# Shaping a minibinder for a nuclear transport factor 2 family protein

How does a small helical protein grip a surface that mixes oily side chains with charged ones? Covering the first can be favorable, but covering the second costs them their water unless a partner is supplied. That was the problem posed by this site on a nuclear transport factor 2 family protein from the Bacteroidota/Chlorobiota group.

The target: MKYIAIAFLCFSFTAFSQDEDVMISDSAAVRAAIDQLFTGMRNGDSTLVADIFHPDIQMMSTFVDNEGNPRSQMGSAVKFKTAVGTPHKEVWDERISNVEIQIDGNLAQAWMNYSFYIDETFSHCGVNAIQLFKTIDGWKMVHLADTRRRANCN

The starting binder, 91 residues long: MDLDDLSDEELDALAEKVLAALAAGGEAEEGDDPFEVAVNFMEGQGELMTYAEFKFWYITSFLDVDDLSDEELERVLRRAYEELKEAAEAR

Backbone model:
């Protein structure tokens, strides 16, 4: 009887690949939370929005008025979620590009360009600046700030 | 609140609340006319907001909708929008 040396160096490679796929990277999970916000807005689905909002989320918009003065407005996440889920005929379509994500442990920040459309009609553009915190239930938005303008859109 | 049973005066008062919220969120300074701050907000970068843009901006940023039905809020926002639009066009 000849002994066959079983040298399978290919142990569990597919298992490691499946485990890596199940262990979704933090960058991919943060991107998924961002995409979920805009899918929720587009579909009028307040549950999608609520799922990625931290209970303590703060919202702010910034712009320059027609006199050239800098302005800011504090928003309400409760009102925003309610508005998304309240039946409305308009489709709120925020299209994002150039998404940049930075992560350190349980803190993330994201910076992206956006263009906002209502029923296929361009409304305004700017940047979203989003901070996220990784909870036991996944990544949640804790601060959402934007700029709003109609010129110099990308 | 049933806006069909209410006077134009009551609708105007609710629309003035919308305008005051816009002025406050625009961080009106001492000496500013709150109505002019709201008109300037509506014009943005020299282009008047559409009603759809105005509605989106307002309901996502300012007013608590819990006090009004969806139909009542629509009527209040349309009244406020038409007042600001008329003021902007007269300038």
């Amino acid at each position: 009887m000849k002994y066959i040396a079983i040298a399978f160096l290919c142990f569990s490679f597919t298992a490691f690949s499946q485990d890596e796929d199940v262990m979704i990277s933090d960058s991919a999970a943060v991107r998924a939370a961002i995409d979920q916000l805009f899918t929720g807005m587009r579909n009028g689905d307040s549950t999608l929005v609520a799922d990625i909002f931290h209970p303590d989320i703060q919202m702010m918009s910034t712009f320059v008025d027609n006199e050239g003065n800098p302005r800011s407005q504090m928003g309400s996440a409760v009102k925003f979620k309610t508005a998304v889920g309240t039946p409305h005929k308009e489709v709120w379509d925020e299209r994002i590009s150039n998404v940049e994500i930075q992560i350190d442990g349980n803190l993330a920040q994201a910076w992206m360009n956006y263009s906002f459309y209502i029923d296929e009609t361009f409304s305004h553009c700017g940047v979203n600046a989003i901070q996220l915190f990784k909870t036991i239930d996944g990544w949640k938005m804790v601060h959402l700030a934007d700029t709003r303008r109609r010129a110099n859109c990308n | 609140m049933d806006l069909d049973d209410l006077s134009d005066e009551e609708l105007d008062a609710l629309a003035e609340k919308v305008l005051a919220a816009l002025a406050a969120g625009g961080e009106a300074e001492e000496g500013d006319d709150p109505f002019e701050v709201a008109v300037n907000f509506m014009e943005g970068q020299g282009e008047l907001m559409t009603y759809a843009e105005f509605k989106f901006w307002y309901i996502t940023s300012f007013l608590d909708v819990d006090d009004l039905s969806d139909e009542e809020l629509e009527r209040v926002l349309r009244r406020a929008y038409e007042e600001l639009k008329e003021a902007a066009e007269a300038r």

Every structure and binding effect described here was computed, not measured. Each candidate was built on the best design so far, the baseline, and compared with it.

## Gly26Asn

The predicted effect of Gly26Asn on target engagement was about neutral. In binder helix 1, the glycine backbone had hydrogen-bonded to target Arg71. Asparagine only brushed target Phe63, Arg71 and Gln73, suggesting that the bond mattered little. The baseline stood.

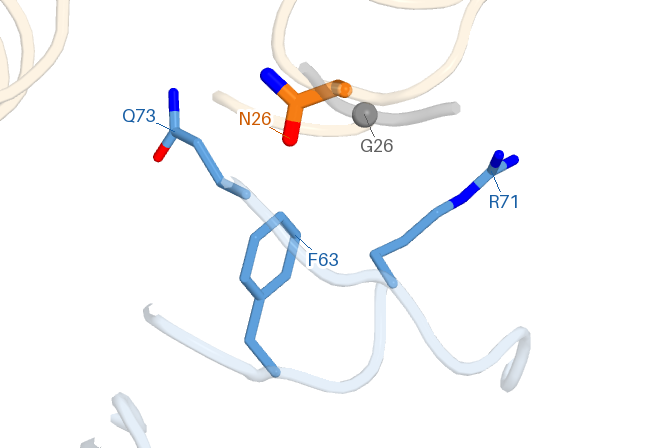
Gly26Asn near target Phe63, Arg71 and Gln73, with the old side chain gray, the new one orange and target residues blue. Only one of the repeated predictions is pictured each time, with dashes for its possible hydrogen bonds; only those that persist from model to model count as bonds in the text.

## Phe56Arg

Phe56Arg probably made a worse binder, according to the prediction, and was dropped. From binder helix 3, phenylalanine had nestled against target Met41, Trp92, Phe116 and His124. With arginine, no reliable pose emerged, presumably because this largely nonpolar pocket was a poor home for a charge.

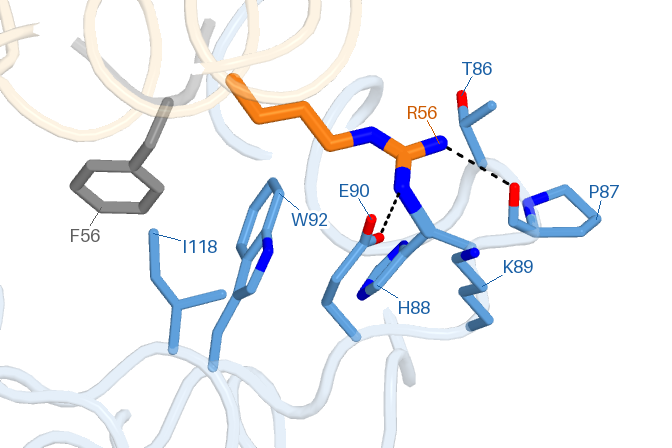
Phe56Arg with target residues 86 to 90, Trp92 and Ile118.

## Ala52Ile

The Ala52Ile variant behaved as a compromised binder in the model and was discarded. This helix 3 alanine had rested on target Ile118, whereas the isoleucine variant could not be placed with confidence. A branched side chain may have been too bulky for so close a fit.

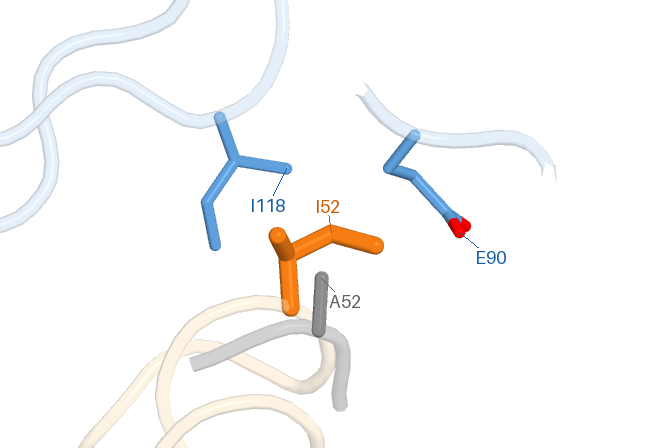
Ala52Ile beside target Glu90 and Ile118.

## Glu27Asp + Leu48Ala + Glu53Lys

With Glu27Asp + Leu48Ala + Glu53Lys, predicted binding went down, and the baseline stayed. Binder Glu27, in a loop, had hydrogen-bonded to target Arg71 and Ser72, while Leu48 grazed target Arg150. On helix 3, Glu53 had hydrogen-bonded to target Ser123 and formed a salt bridge with Arg150. The candidate had no dependable pose. Charge reversal beside that arginine was a plausible cause, though no edit was tested alone.

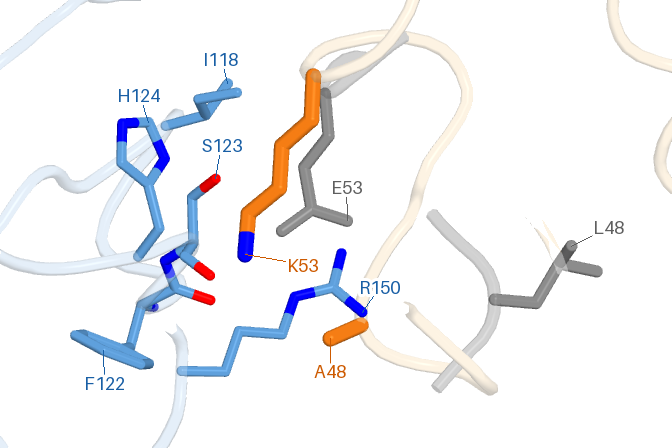
Glu53Lys and Leu48Ala, laid onto the earlier design's pose, near target Ile118, Phe122, Ser123, His124 and Arg150.

## Asp70Glu

When the binder took on Asp70Glu, the result was a predicted improvement, and this became the baseline. On binder helix 4, aspartate had lain against target Thr86; the longer glutamate met Pro87 instead. The pose also shifted. Binder Thr60 gained target Ala83 and Trp92, while binder Phe41 and Trp57 left target Phe63, so the benefit may have come from reseating the whole interface.

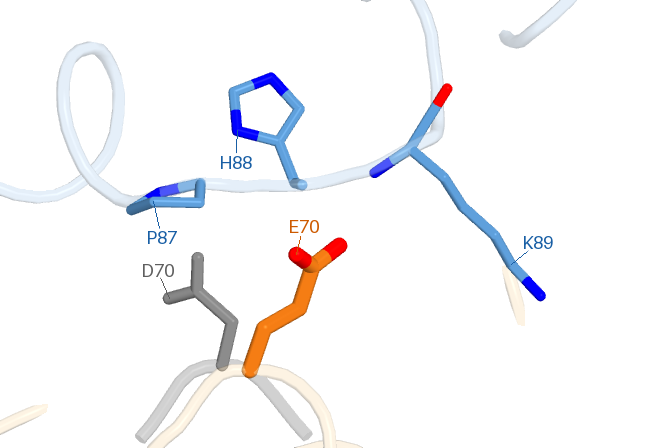
Asp70Glu by target Pro87, His88 and Lys89, with the old binder laid onto the new pose.

## Leu73Arg

The binder with Leu73Arg was predicted to outbind the baseline by a wide margin, and replaced it. This helix 4 leucine had made no steady target contact. Arginine just reached target Thr86 and Pro87, and binder Glu70 gained packing against target His88. A long, polar side chain may have suited this rim, but such light contacts did not explain so large a gain.

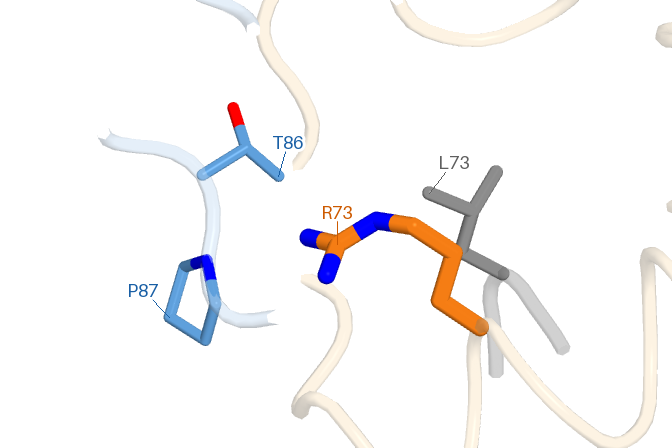
Leu73Arg near target Thr86 and Pro87.

## Glu47Asn + Lys55Arg

The modelled effect of Glu47Asn + Lys55Arg was sharply reduced engagement, so neither was kept. Binder loop residue Glu47 had formed a salt bridge with target Arg150, which neutral asparagine merely skimmed. On helix 3, Arg55 preserved lysine's salt bridge to target Glu90 but not its packing. Binder Ile59 also lost target Trp92, and Thr60 lost target Ala83. Either edit could have been responsible.

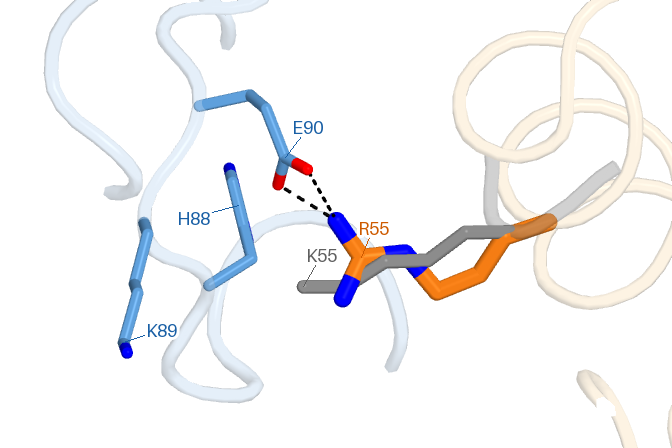
Lys55Arg beside target His88, Lys89 and Glu90.

## Gly44Ala + Ile59Met + Val65Ala

Gly44Ala + Ile59Met + Val65Ala gave what was probably a better binder, as computed, and all three were carried forward. On binder helix 3, Ile59 had contacted target Ala83 and Trp92; flexible methionine kept Trp92 and reached Thr86. Binder position 44, in helix 2, remained at the fringe, and loop position 65 had no steady contact either way. Meanwhile, binder Phe56 regained target Met41, and the Phe62 backbone bonded to target Lys79. Better seating of helix 3 seemed plausible, but no single edit could take the credit.

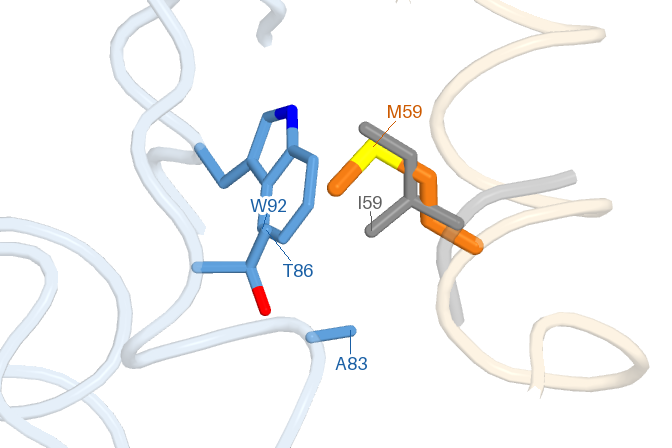
Ile59Met among target Ala83, Thr86 and Trp92.

## Lys55Trp

The Lys55Trp variant behaved as a severely compromised binder in the prediction and was rejected. Tryptophan found target Thr86, His88 and Trp92, but gave up lysine's salt bridge with target Glu90. Binder Phe56 also lost target Met41, and Met59 lost target Trp92. The large ring apparently gained its contacts at its neighbors' expense.

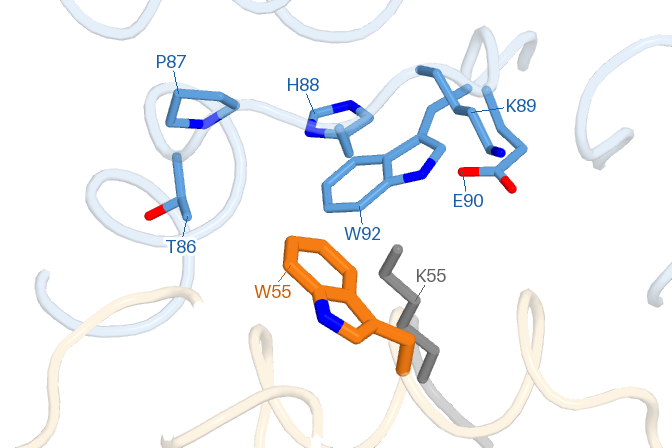
Lys55Trp with target residues 86 to 90 and Trp92.

## Arg73Ile

With Arg73Ile, expected binding fell, so arginine stayed. It had been leaning on target Thr86, whereas isoleucine, like the original leucine, made no steady contact. Both shorter, nonpolar side chains seemed to lack the reach or polarity suited to this edge.

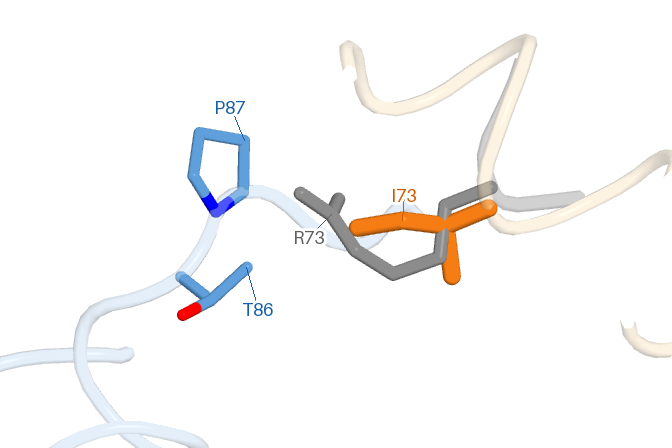
Arg73Ile near target Thr86 and Pro87.

## Gly46Ser + Met59Val

Taking on Gly46Ser + Met59Val left predicted binding about unchanged, and the baseline remained. Binder loop position 46 stayed marginal, near target Asn66. Valine kept methionine's contact with target Trp92 and exchanged Thr86 for Ala83, suggesting that position 59 tolerated several nonpolar shapes.

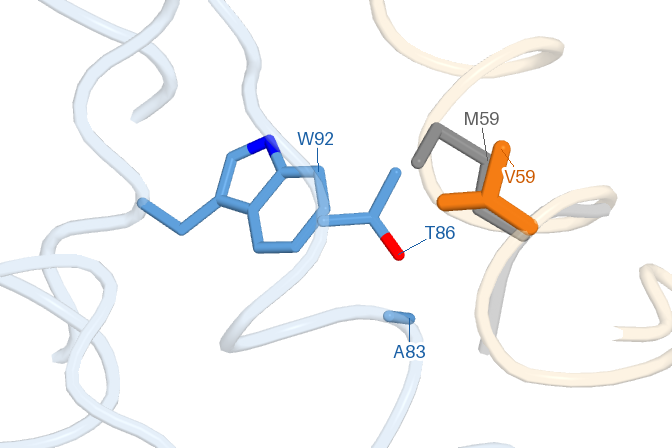
Met59Val among target Ala83, Thr86 and Trp92.

## Phe62Asp

The binder with Phe62Asp was predicted to underperform the baseline and was set aside. At this helix 3 position, the backbone had hydrogen-bonded to target Lys79. Aspartate instead lay against target Ser76, and binder Asp64 lost its salt bridge to Lys79. Adding an acid near a lysine had apparently disturbed the existing pairings.

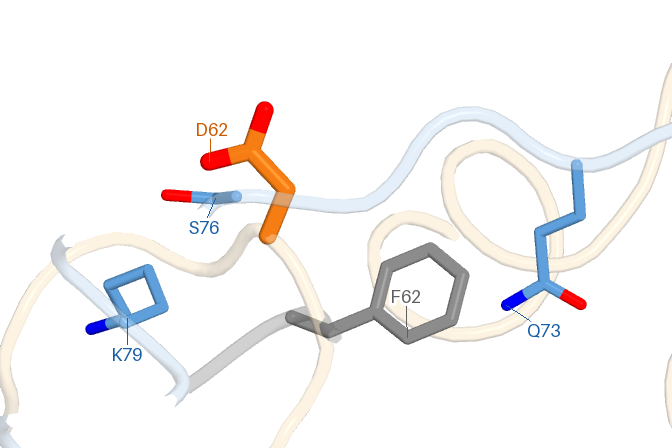
Phe62Asp near target Gln73, Ser76 and Lys79.

## Glu74Pro

The computed effect of Glu74Pro was reduced engagement, and glutamate was retained. It had sat close to the like charge of target Glu90, while proline made no steady contact. But proline cannot donate a helical backbone hydrogen bond and may have distorted binder helix 4. Farther away, binder Phe56, Thr60 and Phe62 lost target Met41, Phe80 and Lys79, respectively.

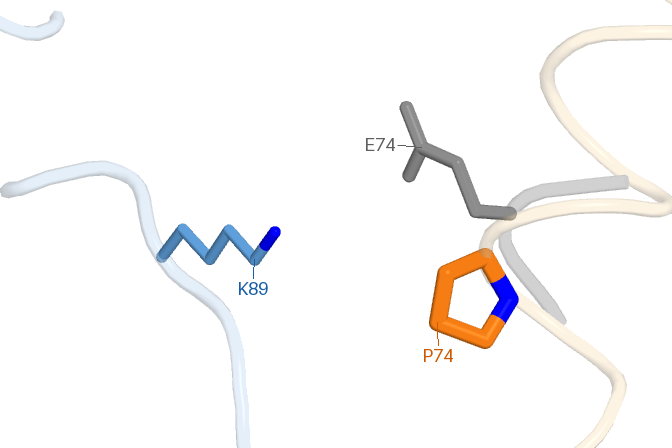
Glu74Pro near target Lys89.

## Glu47Pro + Ser61Asn

Glu47Pro + Ser61Asn probably improved binding, by prediction, and became the baseline. By now, binder Glu47 only brushed target Asn66; proline settled against target Arg150 and may have stiffened its own loop. Position 61, on helix 3, touched the target only lightly before and after. Binder Gln45 gained a hydrogen bond to target Arg148, and Glu70 gained target Lys89. The two edits' contributions could not be separated.

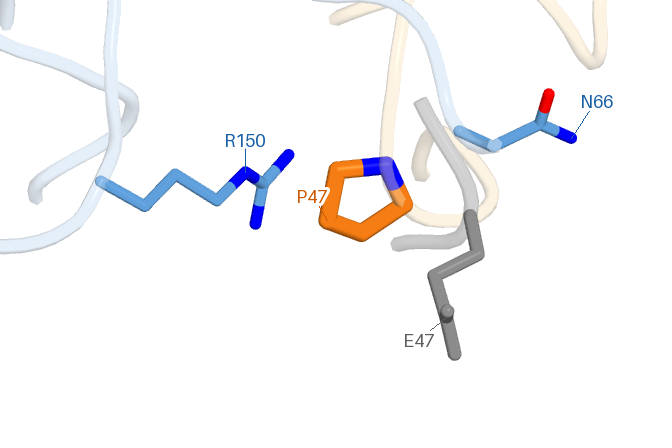
Glu47Pro with target Asn66 and Arg150.

## Ala44Gly + Asp64Glu + Arg73Leu

The Ala44Gly + Asp64Glu + Arg73Leu variant behaved as a much weaker binder in the model and was not kept. Binder Gly44 gained a backbone hydrogen bond to target Asn66, but Glu64 lost aspartate's salt bridge to target Lys79, and Leu73 lost arginine's contact with target Thr86. The earlier results at position 73 implicated leucine, without clearing the other edits.

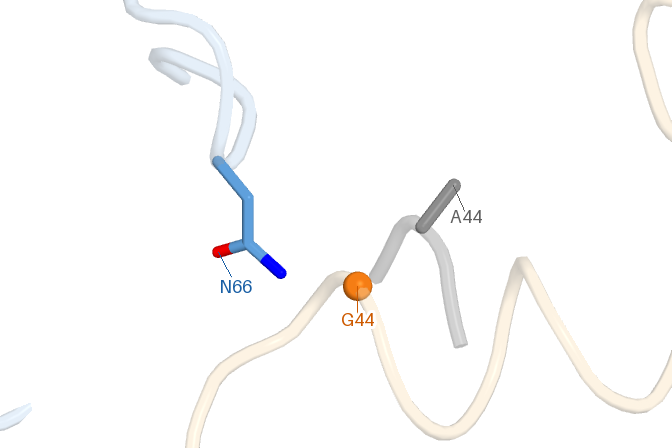
Ala44Gly beside target Asn66.

## The resulting design

The best design carried Gly44Ala + Glu47Pro + Ile59Met + Ser61Asn + Val65Ala + Asp70Glu + Leu73Arg. It was predicted to bind far better than the start, with a confidently modelled interface.

Its sequence: MDLDDLSDEELDALAEKVLAALAAGGEAEEGDDPFEVAVNFMEAQGPLMTYAEFKFWYMTNFLDADDLSEEERERVLRRAYEELKEAAEAR

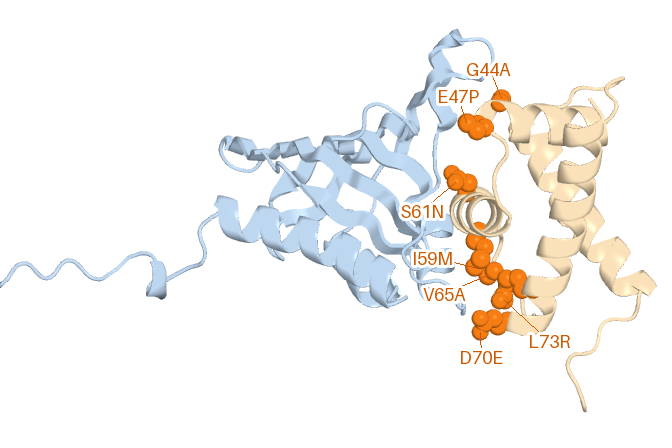
The whole final complex, target pale blue and binder pale orange, with side chains that differ from the start as orange spheres.

## What the target wanted

The predictions favored an interface centered on binder helix 3: a small Ala52 against target Ile118, aromatic Phe56 among target Met41, Trp92 and Phe116, a nonpolar residue at 59 against Trp92, and Thr60 against target Phe80, Ala83 and Trp92.

Around that core, the favored designs paired binder Glu53, Lys55 and Asp64 with target Arg150, Glu90 and Lys79, respectively. On helix 4, they placed long, charged Glu70 and Arg73 along the target loop from Thr86 to Lys89.

The predictions disfavored a positive charge at binder position 56, bulk at 52, tryptophan at 55, aspartate at 62, proline at 74, and leucine or isoleucine at 73. New contacts were no guarantee of better predicted binding when established ones were lost.